Engineer: What surface of the target does the binder cover?

Analyst: The target is a DinB-like domain-containing protein from Acidobacteriota. The minibinder covers a largely hydrophobic patch of helices and loops, a neighboring cluster of histidines and an exposed strand. All structures and effects on binding here are computed predictions, not measurements.

Engineer: The target sequence is MTPEIEGYLDQLLSITQDLPGVVADLTDEQFNWQRSPGSWSIAQCLDHLNLTAARFLPAMDAAIAEARRKEMLSPGPFSYPLLERWFVRSQEPPPKIRARALKRFVPRASLSIGEVVPQFIDWQERIGDRLRRADGVDLQRAKHRSPVMALFTWRLGTIFALTLAHERRHLWQARQVRIDPRFPR

The starting binder is MTEEEYFEELARVMLEAFERLARRRGVELPPDADAMIRDLLAFSLADGLELSPEDLSAAVDSE

Co-folded model of the target and the binder:
Amino acid sequence: MTPEIEGYLDQLLSITQDLPGVVADLTDEQFNWQRSPGSWSIAQCLDHLNLTAARFLPAMDAAIAEARRKEMLSPGPFSYPLLERWFVRSQEPPPKIRARALKRFVPRASLSIGEVVPQFIDWQERIGDRLRRADGVDLQRAKHRSPVMALFTWRLGTIFALTLAHERRHLWQARQVRIDPRFPR
Amino acid sequence: MTEEEYFEELARVMLEAFERLARRRGVELPPDADAMIRDLLAFSLADGLELSPEDLSAAVDSE
Repeated sequence: MTPEIEGYLDQLLSITQDLPGVVADLTDEQFNWQRSPGSWSIAQCLDHLNLTAARFLPAMDAAIAEARRKEMLSPGPFSYPLLERWFVRSQEPPPKIRARALKRFVPRASLSIGEVVPQFIDWQERIGDRLRRADGVDLQRAKHRSPVMALFTWRLGTIFALTLAHERRHLWQARQVRIDPRFPR
Repeated sequence: MTEEEYFEELARVMLEAFERLARRRGVELPPDADAMIRDLLAFSLADGLELSPEDLSAAVDSE
């Protein structure tokens, strides 16, 4: 297994192992509790990650399939452009730019912990499967048009790194809700 | 300011900041850097975050 893929799988495992600290022993009321009307609940953080995974997984599949068909194979090491590296770092917690959620991006309300958490675990397993299937692929050359606006083509290695950084960010955000002094017991 | 004007201001400020960063590092931005920036901004805004042009510029300039 290439070092970069092994590193991503280790990060994915570490993220999954951190999940109980965020969601263990919560009621649906606690899961959906918001610190203020404009902030996200633990539920909304996880549901956002589930929705993001659903958008990005097809891009991973397409990039892997095309790369293998075209024999774009390399053990690495890989190098990524400055802008892509900066963007991945910018997703890491804690956020360096203070921001407020915009009302027009209101997540879904009244989410079930018994549905959202198992869905997140299922997405972690699916991402892990894609990482393993990408072993030996040239992660720098393999790419797919952005699943966001399709204005730019993202490298497969950037897609993987972004996915993991974004998961760390929103699990960190969810953790801030859980440790808030006002969090209902 | 309209949401379109806001997005365009963020894109302009971020591109200019990355042009400064690239000069500091002795590298060139790719010819599609503007498209990359707009895509990345759309991702960030879909996270429900309001970005200040000044804070965004400063974050890139600190690199």

Each candidate is compared with the incumbent, the best design so far. What does p.Leu45Phe do, in the binder's second helix?

Analyst: Predicted binding is about the same, so the change is not kept. Leu45 only grazes target Leu102, while phenylalanine packs against it. Binder Ser52 also gains a backbone hydrogen bond to target Arg98, but these additions bring no clear benefit.

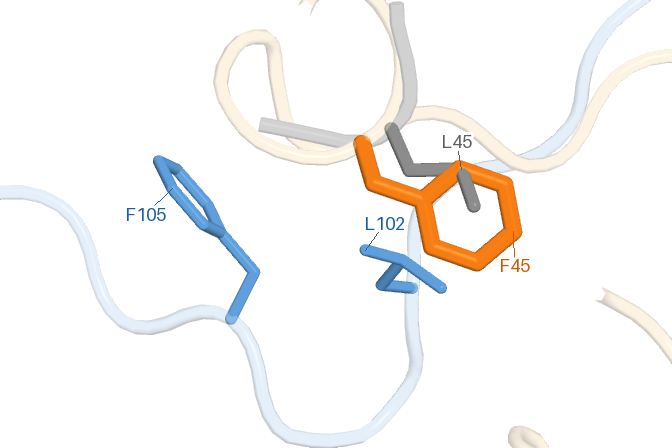
The p.Leu45Phe change near target Leu102 and Phe105, with the old side chain gray, the new one orange and target residues blue. The close-ups each come from a single predicted structure, whose polar contacts are dashed; the text follows the consensus of the predictions, so the two can differ.

Engineer: What about p.Ala46Trp, next door?

Analyst: It is predicted to bind more tightly and becomes the incumbent. Alanine hardly reaches target His48 and Phe105. Tryptophan packs against target His48, Leu51, Thr52 and Arg55, and hydrogen-bonds to Thr52. Its broad ring probably covers surface that a methyl group leaves unused.

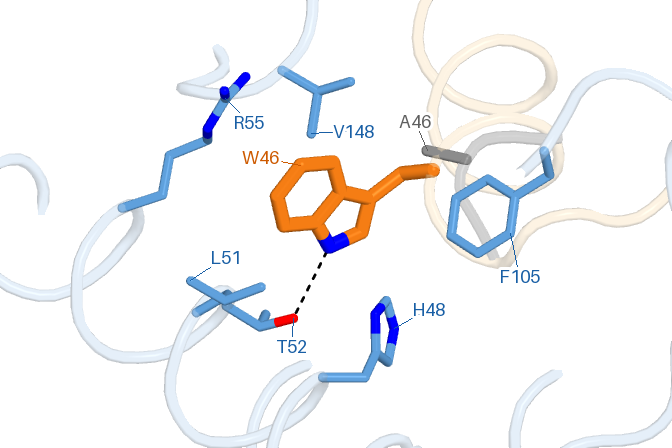
The p.Ala46Trp change with target His48, Leu51, Thr52 and Arg55.

Engineer: How does p.Glu50Asp fare, in the binder's strand?

Analyst: Predicted binding is weaker. Glu50 makes a backbone hydrogen bond and a salt bridge with target Arg100, and packs on it and Leu102. Aspartate retains only the packing on Arg100. It has the same charge but is one carbon shorter, which suggests that reach matters.

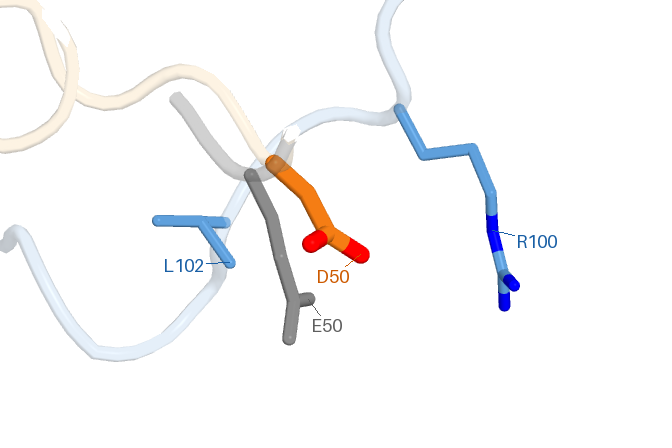
The p.Glu50Asp change with target Arg100 and Leu102.

Engineer: And p.Leu40Ile, in the second helix?

Analyst: This candidate is expected to be a stronger binder, and it carries forward alongside Trp46. In the incumbent, Leu40 rests on target Phe87 and Trp154. Isoleucine keeps both and adds Leu83, so branching closer to the backbone may suit this hydrophobic patch.

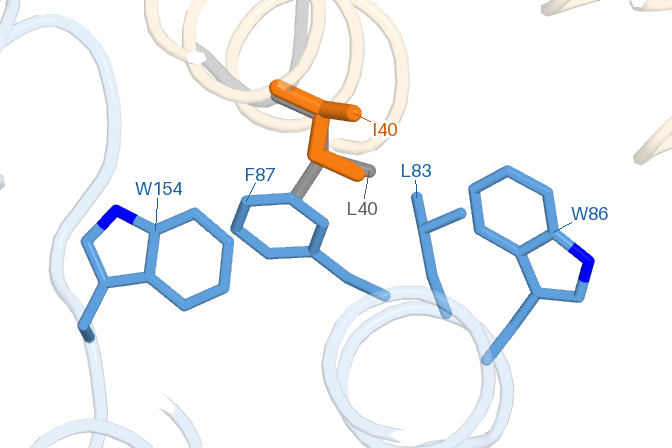
The p.Leu40Ile change among target Leu83, Trp86, Phe87 and Trp154.

Engineer: What happens with p.Asp55His, in the third helix?

Analyst: It is predicted to bind more weakly. Asp55 forms a salt bridge with target Arg98, whereas histidine, lacking the negative charge, merely lies against it. Binder Gly48 and Glu50 also lose backbone hydrogen bonds to target Leu102 and Arg100, so the charge pair may help hold the strands together.

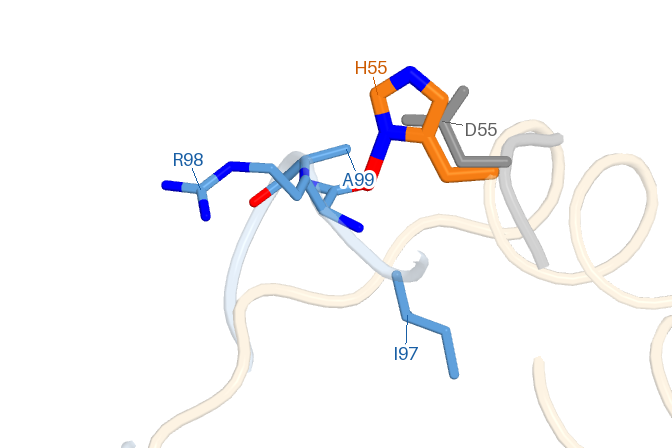
The p.Asp55His change beside target Ile97, Arg98 and Ala99.

Engineer: What does p.Arg38Asn do, in the second helix?

Analyst: Predicted binding is essentially unchanged, and Arg38 stays. Arginine just brushes target Met149 and Leu151, while asparagine packs on Leu151. Binder Asp39 trades a hydrogen bond to the backbone of target Leu151 for one to Trp154. Position 38 seems peripheral.

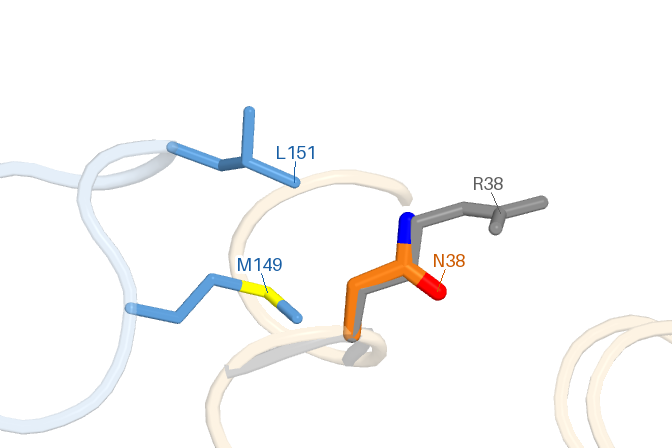
The p.Arg38Asn change near target Met149 and Leu151.

Engineer: How does p.Glu50Asp behave now that Ile40 is present?

Analyst: Again it is expected to be a weaker binder. Aspartate gives up the salt bridge and backbone hydrogen bond with target Arg100, along with the packing on Leu102, and scarcely meets the target. Seeing this in both backgrounds supports the argument about reach.

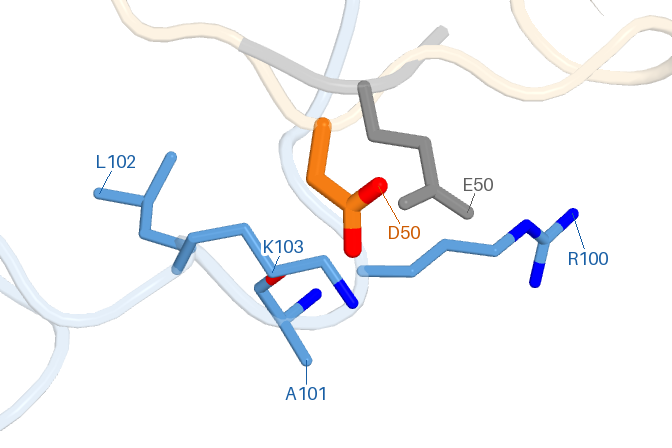
The p.Glu50Asp change alongside target Arg100, Ala101, Leu102 and Lys103.

Engineer: What about p.Asp47Leu, at the end of the second helix?

Analyst: Predicted binding is much weaker. Asp47 hydrogen-bonds to target His48, His166 and His170. Leucine packs on Thr52 and His166 and has a backbone hydrogen bond to His48, but its side chain cannot accept hydrogen bonds. A hydrocarbon probably leaves this polar cluster without a suitable partner.

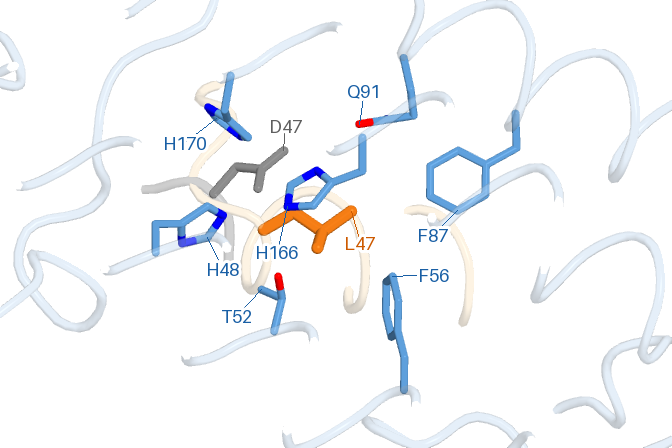
The p.Asp47Leu change with target His48, Thr52, His166 and His170.

Engineer: And p.Phe43Met, a turn earlier?

Analyst: That candidate is predicted to bind far more weakly. Phe43 nestles among target Phe56, Phe87, Gln91, Val148, Leu162 and His166. Methionine keeps Phe56 and Phe87 and picks up Trp154, but loses the rest. Although also hydrophobic, its thin, flexible chain apparently cannot fill the pocket as a flat ring does.

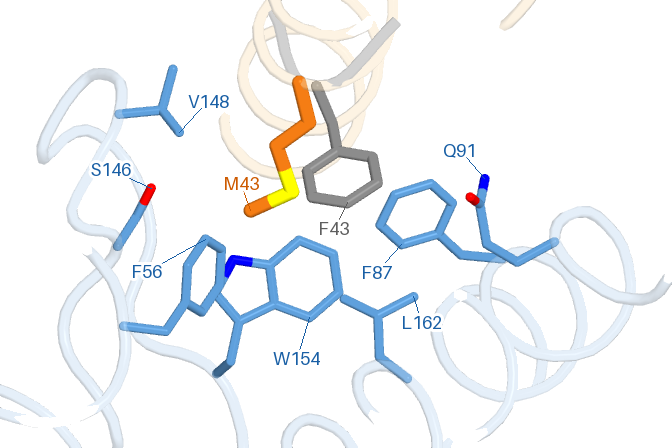
The p.Phe43Met change among target Phe56, Phe87, Gln91, Val148, Trp154 and Leu162.

Engineer: In the first helix, what comes of p.Phe18Thr?

Analyst: The result is weaker predicted binding. Phe18 lies on target Leu83 and Trp86, whereas threonine reaches only Leu83. Either its smaller size or its polar hydroxyl could be responsible.

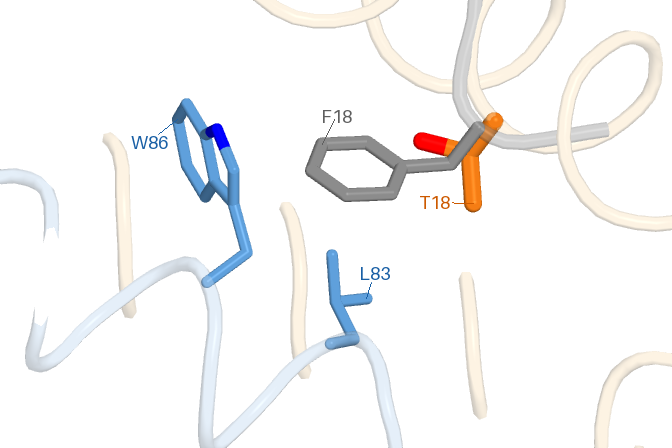
The p.Phe18Thr change with target Leu83 and Trp86.

Engineer: Returning to position 40, what does p.Ile40Phe do?

Analyst: It is expected to bind about as tightly as the incumbent, so isoleucine remains. Phenylalanine keeps target Phe87 and Trp154 and exchanges Leu83 for Trp86. Meanwhile, binder Asp32 and Met36 come away from target Phe152, and binder Ala35 from target Leu151. The ring fits, but its gains may be offset nearby.

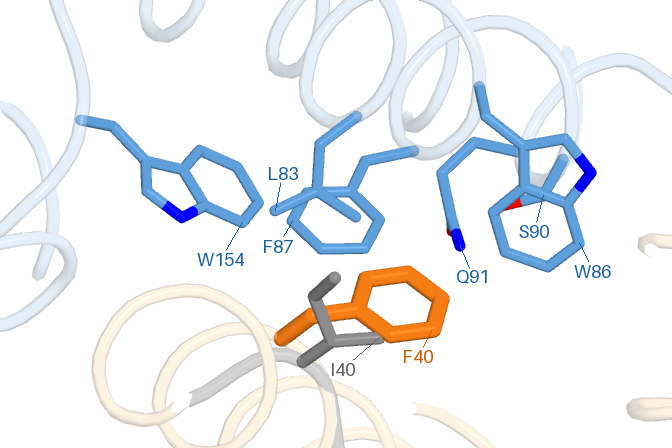
The p.Ile40Phe change among target Leu83, Trp86, Phe87 and Trp154.

Engineer: How does p.Asp47Tyr turn out?

Analyst: It is expected to be a much weaker binder. The hydrogen bonds to target His48, His166 and His170 vanish, and the binder shifts on the target. Tyrosine instead packs on target Arg55 and Phe56 and hydrogen-bonds to His144 and, through backbone, to Thr52. Taken with leucine, this suggests the histidine cluster favors a compact carboxylate.

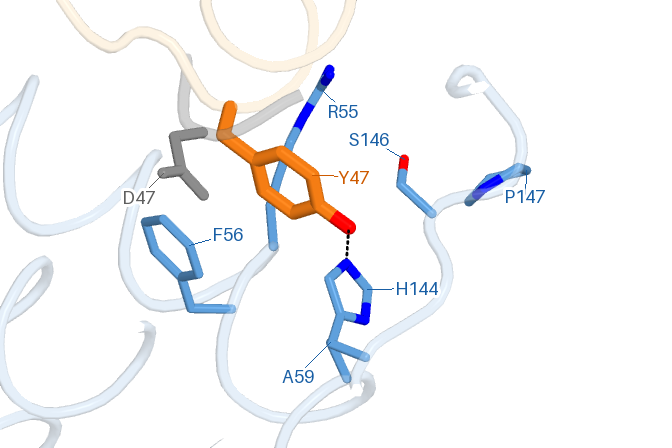
The p.Asp47Tyr change near target Arg55, Phe56 and His144, with the old binder laid onto the new pose.

Engineer: What about p.Leu51Ala, in the strand?

Analyst: It is predicted to bind more weakly. Leucine only skims target Ile97 and Ala99, and alanine still skims Ile97, so direct contacts explain little. Binder Gly48 and Glu50 lose their backbone hydrogen bonds to the target, however, hinting that leucine supports the strand's position.

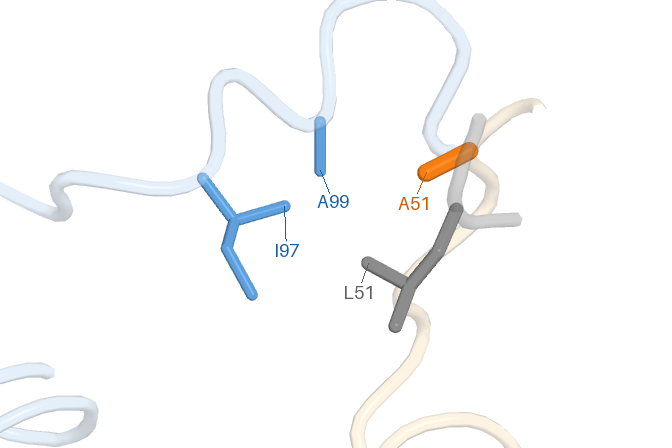
The p.Leu51Ala change near target Ile97 and Ala99.

Engineer: And p.Phe18Val?

Analyst: Predicted binding is weaker than the incumbent's. Like threonine, valine keeps target Leu83 and loses Trp86. Valine is similar in size but has no hydroxyl, so the shared problem is probably the missing ring rather than polarity.

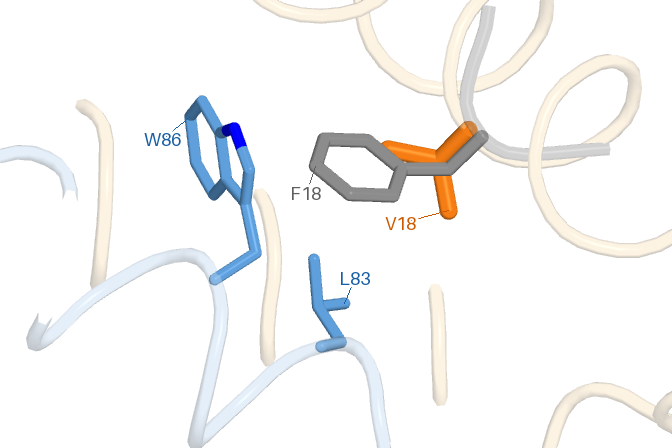
The p.Phe18Val change with target Leu83 and Trp86.

Engineer: What does p.Asp39Ser do, in the second helix?

Analyst: Predicted binding is stronger, and Ser39 joins Ile40 and Trp46 in the incumbent. Aspartate hydrogen-bonds to the backbone of target Leu151 and Phe152. Serine preserves those bonds, adds one to the backbone of Met149, and packs on Met149 and Trp154. A small, neutral hydroxyl can both donate and accept hydrogen bonds, and may sit more easily than a charge in this hydrophobic loop.

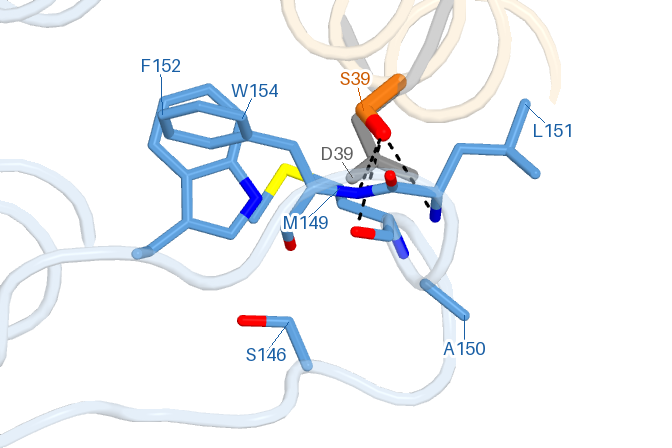
The p.Asp39Ser change beside target Met149, Leu151, Phe152 and Trp154.

Engineer: How does p.Glu50Asn compare?

Analyst: It is expected to be a weaker binder. Asparagine keeps the backbone hydrogen bond to target Arg100 and the packing on Leu102, but forms no salt bridge. Aspartate loses that bridge too, so the position appears to need both charge and length.

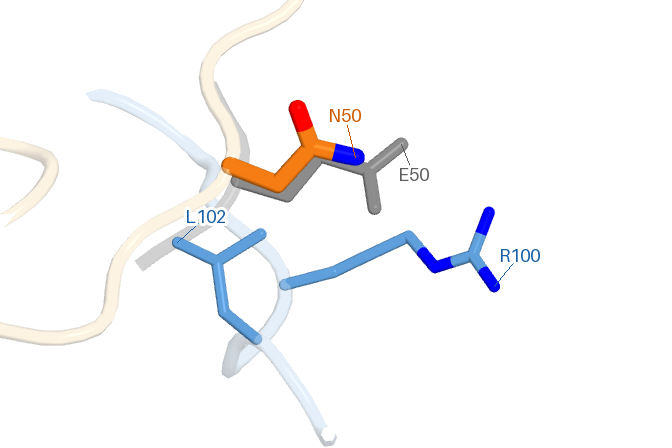
The p.Glu50Asn change with target Arg100 and Leu102.

Engineer: What about p.Leu45Tyr?

Analyst: This candidate is predicted to bind more tightly and is kept. Both leucine and tyrosine pack on target Leu102. Binder Leu51 gains packing on target Ile97, and binder Ser52 a backbone hydrogen bond to target Arg98. Phenylalanine shows the same additions without a predicted benefit, though in the starting design, so the contacts do not establish why tyrosine helps.

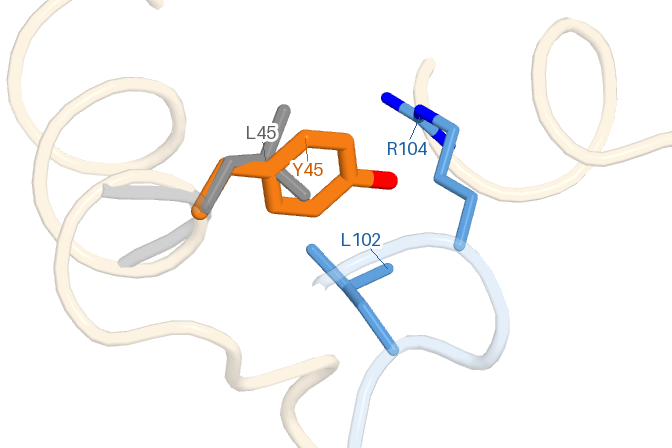
The p.Leu45Tyr change near target Leu102 and Arg104.

Engineer: Which design comes out best overall?

Analyst: The one carrying p.Asp39Ser/p.Leu40Ile/p.Leu45Tyr/p.Ala46Trp, all in the second helix. It is predicted to bind much more tightly than the starting design, with a confidently modelled interface.

Its sequence is MTEEEYFEELARVMLEAFERLARRRGVELPPDADAMIRSILAFSYWDGLELSPEDLSAAVDSE

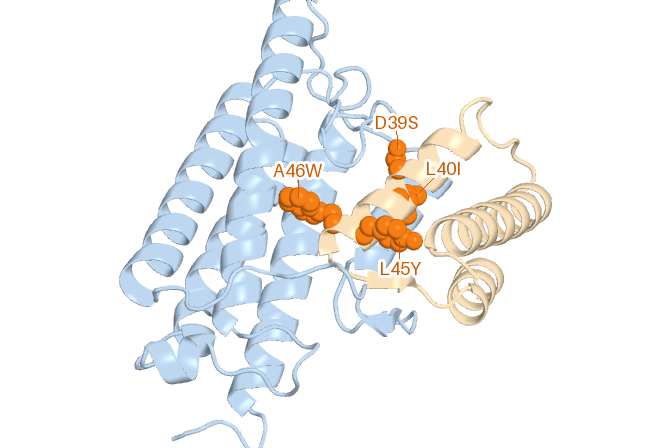
The whole final complex, with the target pale blue, the binder pale orange and the side chains that differ from the start as orange spheres.

Engineer: So what does this target want from a binder?

Analyst: The predictions favor a second helix anchored by an aromatic ring at position 43, in the pocket around target Phe56 and Phe87, and by aspartate at 47, facing target His48, His166 and His170. Around these, they favor tryptophan at 46 against target Thr52 and Arg55, a small neutral hydroxyl at 39 for the Met149 to Phe152 loop, isoleucine or phenylalanine at 40, and tyrosine at 45.

Elsewhere on the binder, they favor a large ring at 18 to reach target Trp86, and backbone pairing along the target's strand, supported by Leu51 and by Glu50 and Asp55 meeting target Arg100 and Arg98. They argue against shrinking the side chains at 18 or 51, replacing the ring at 43 with a flexible chain, putting bulky uncharged residues at 47, shortening Glu50, or removing the charge at 50 or 55.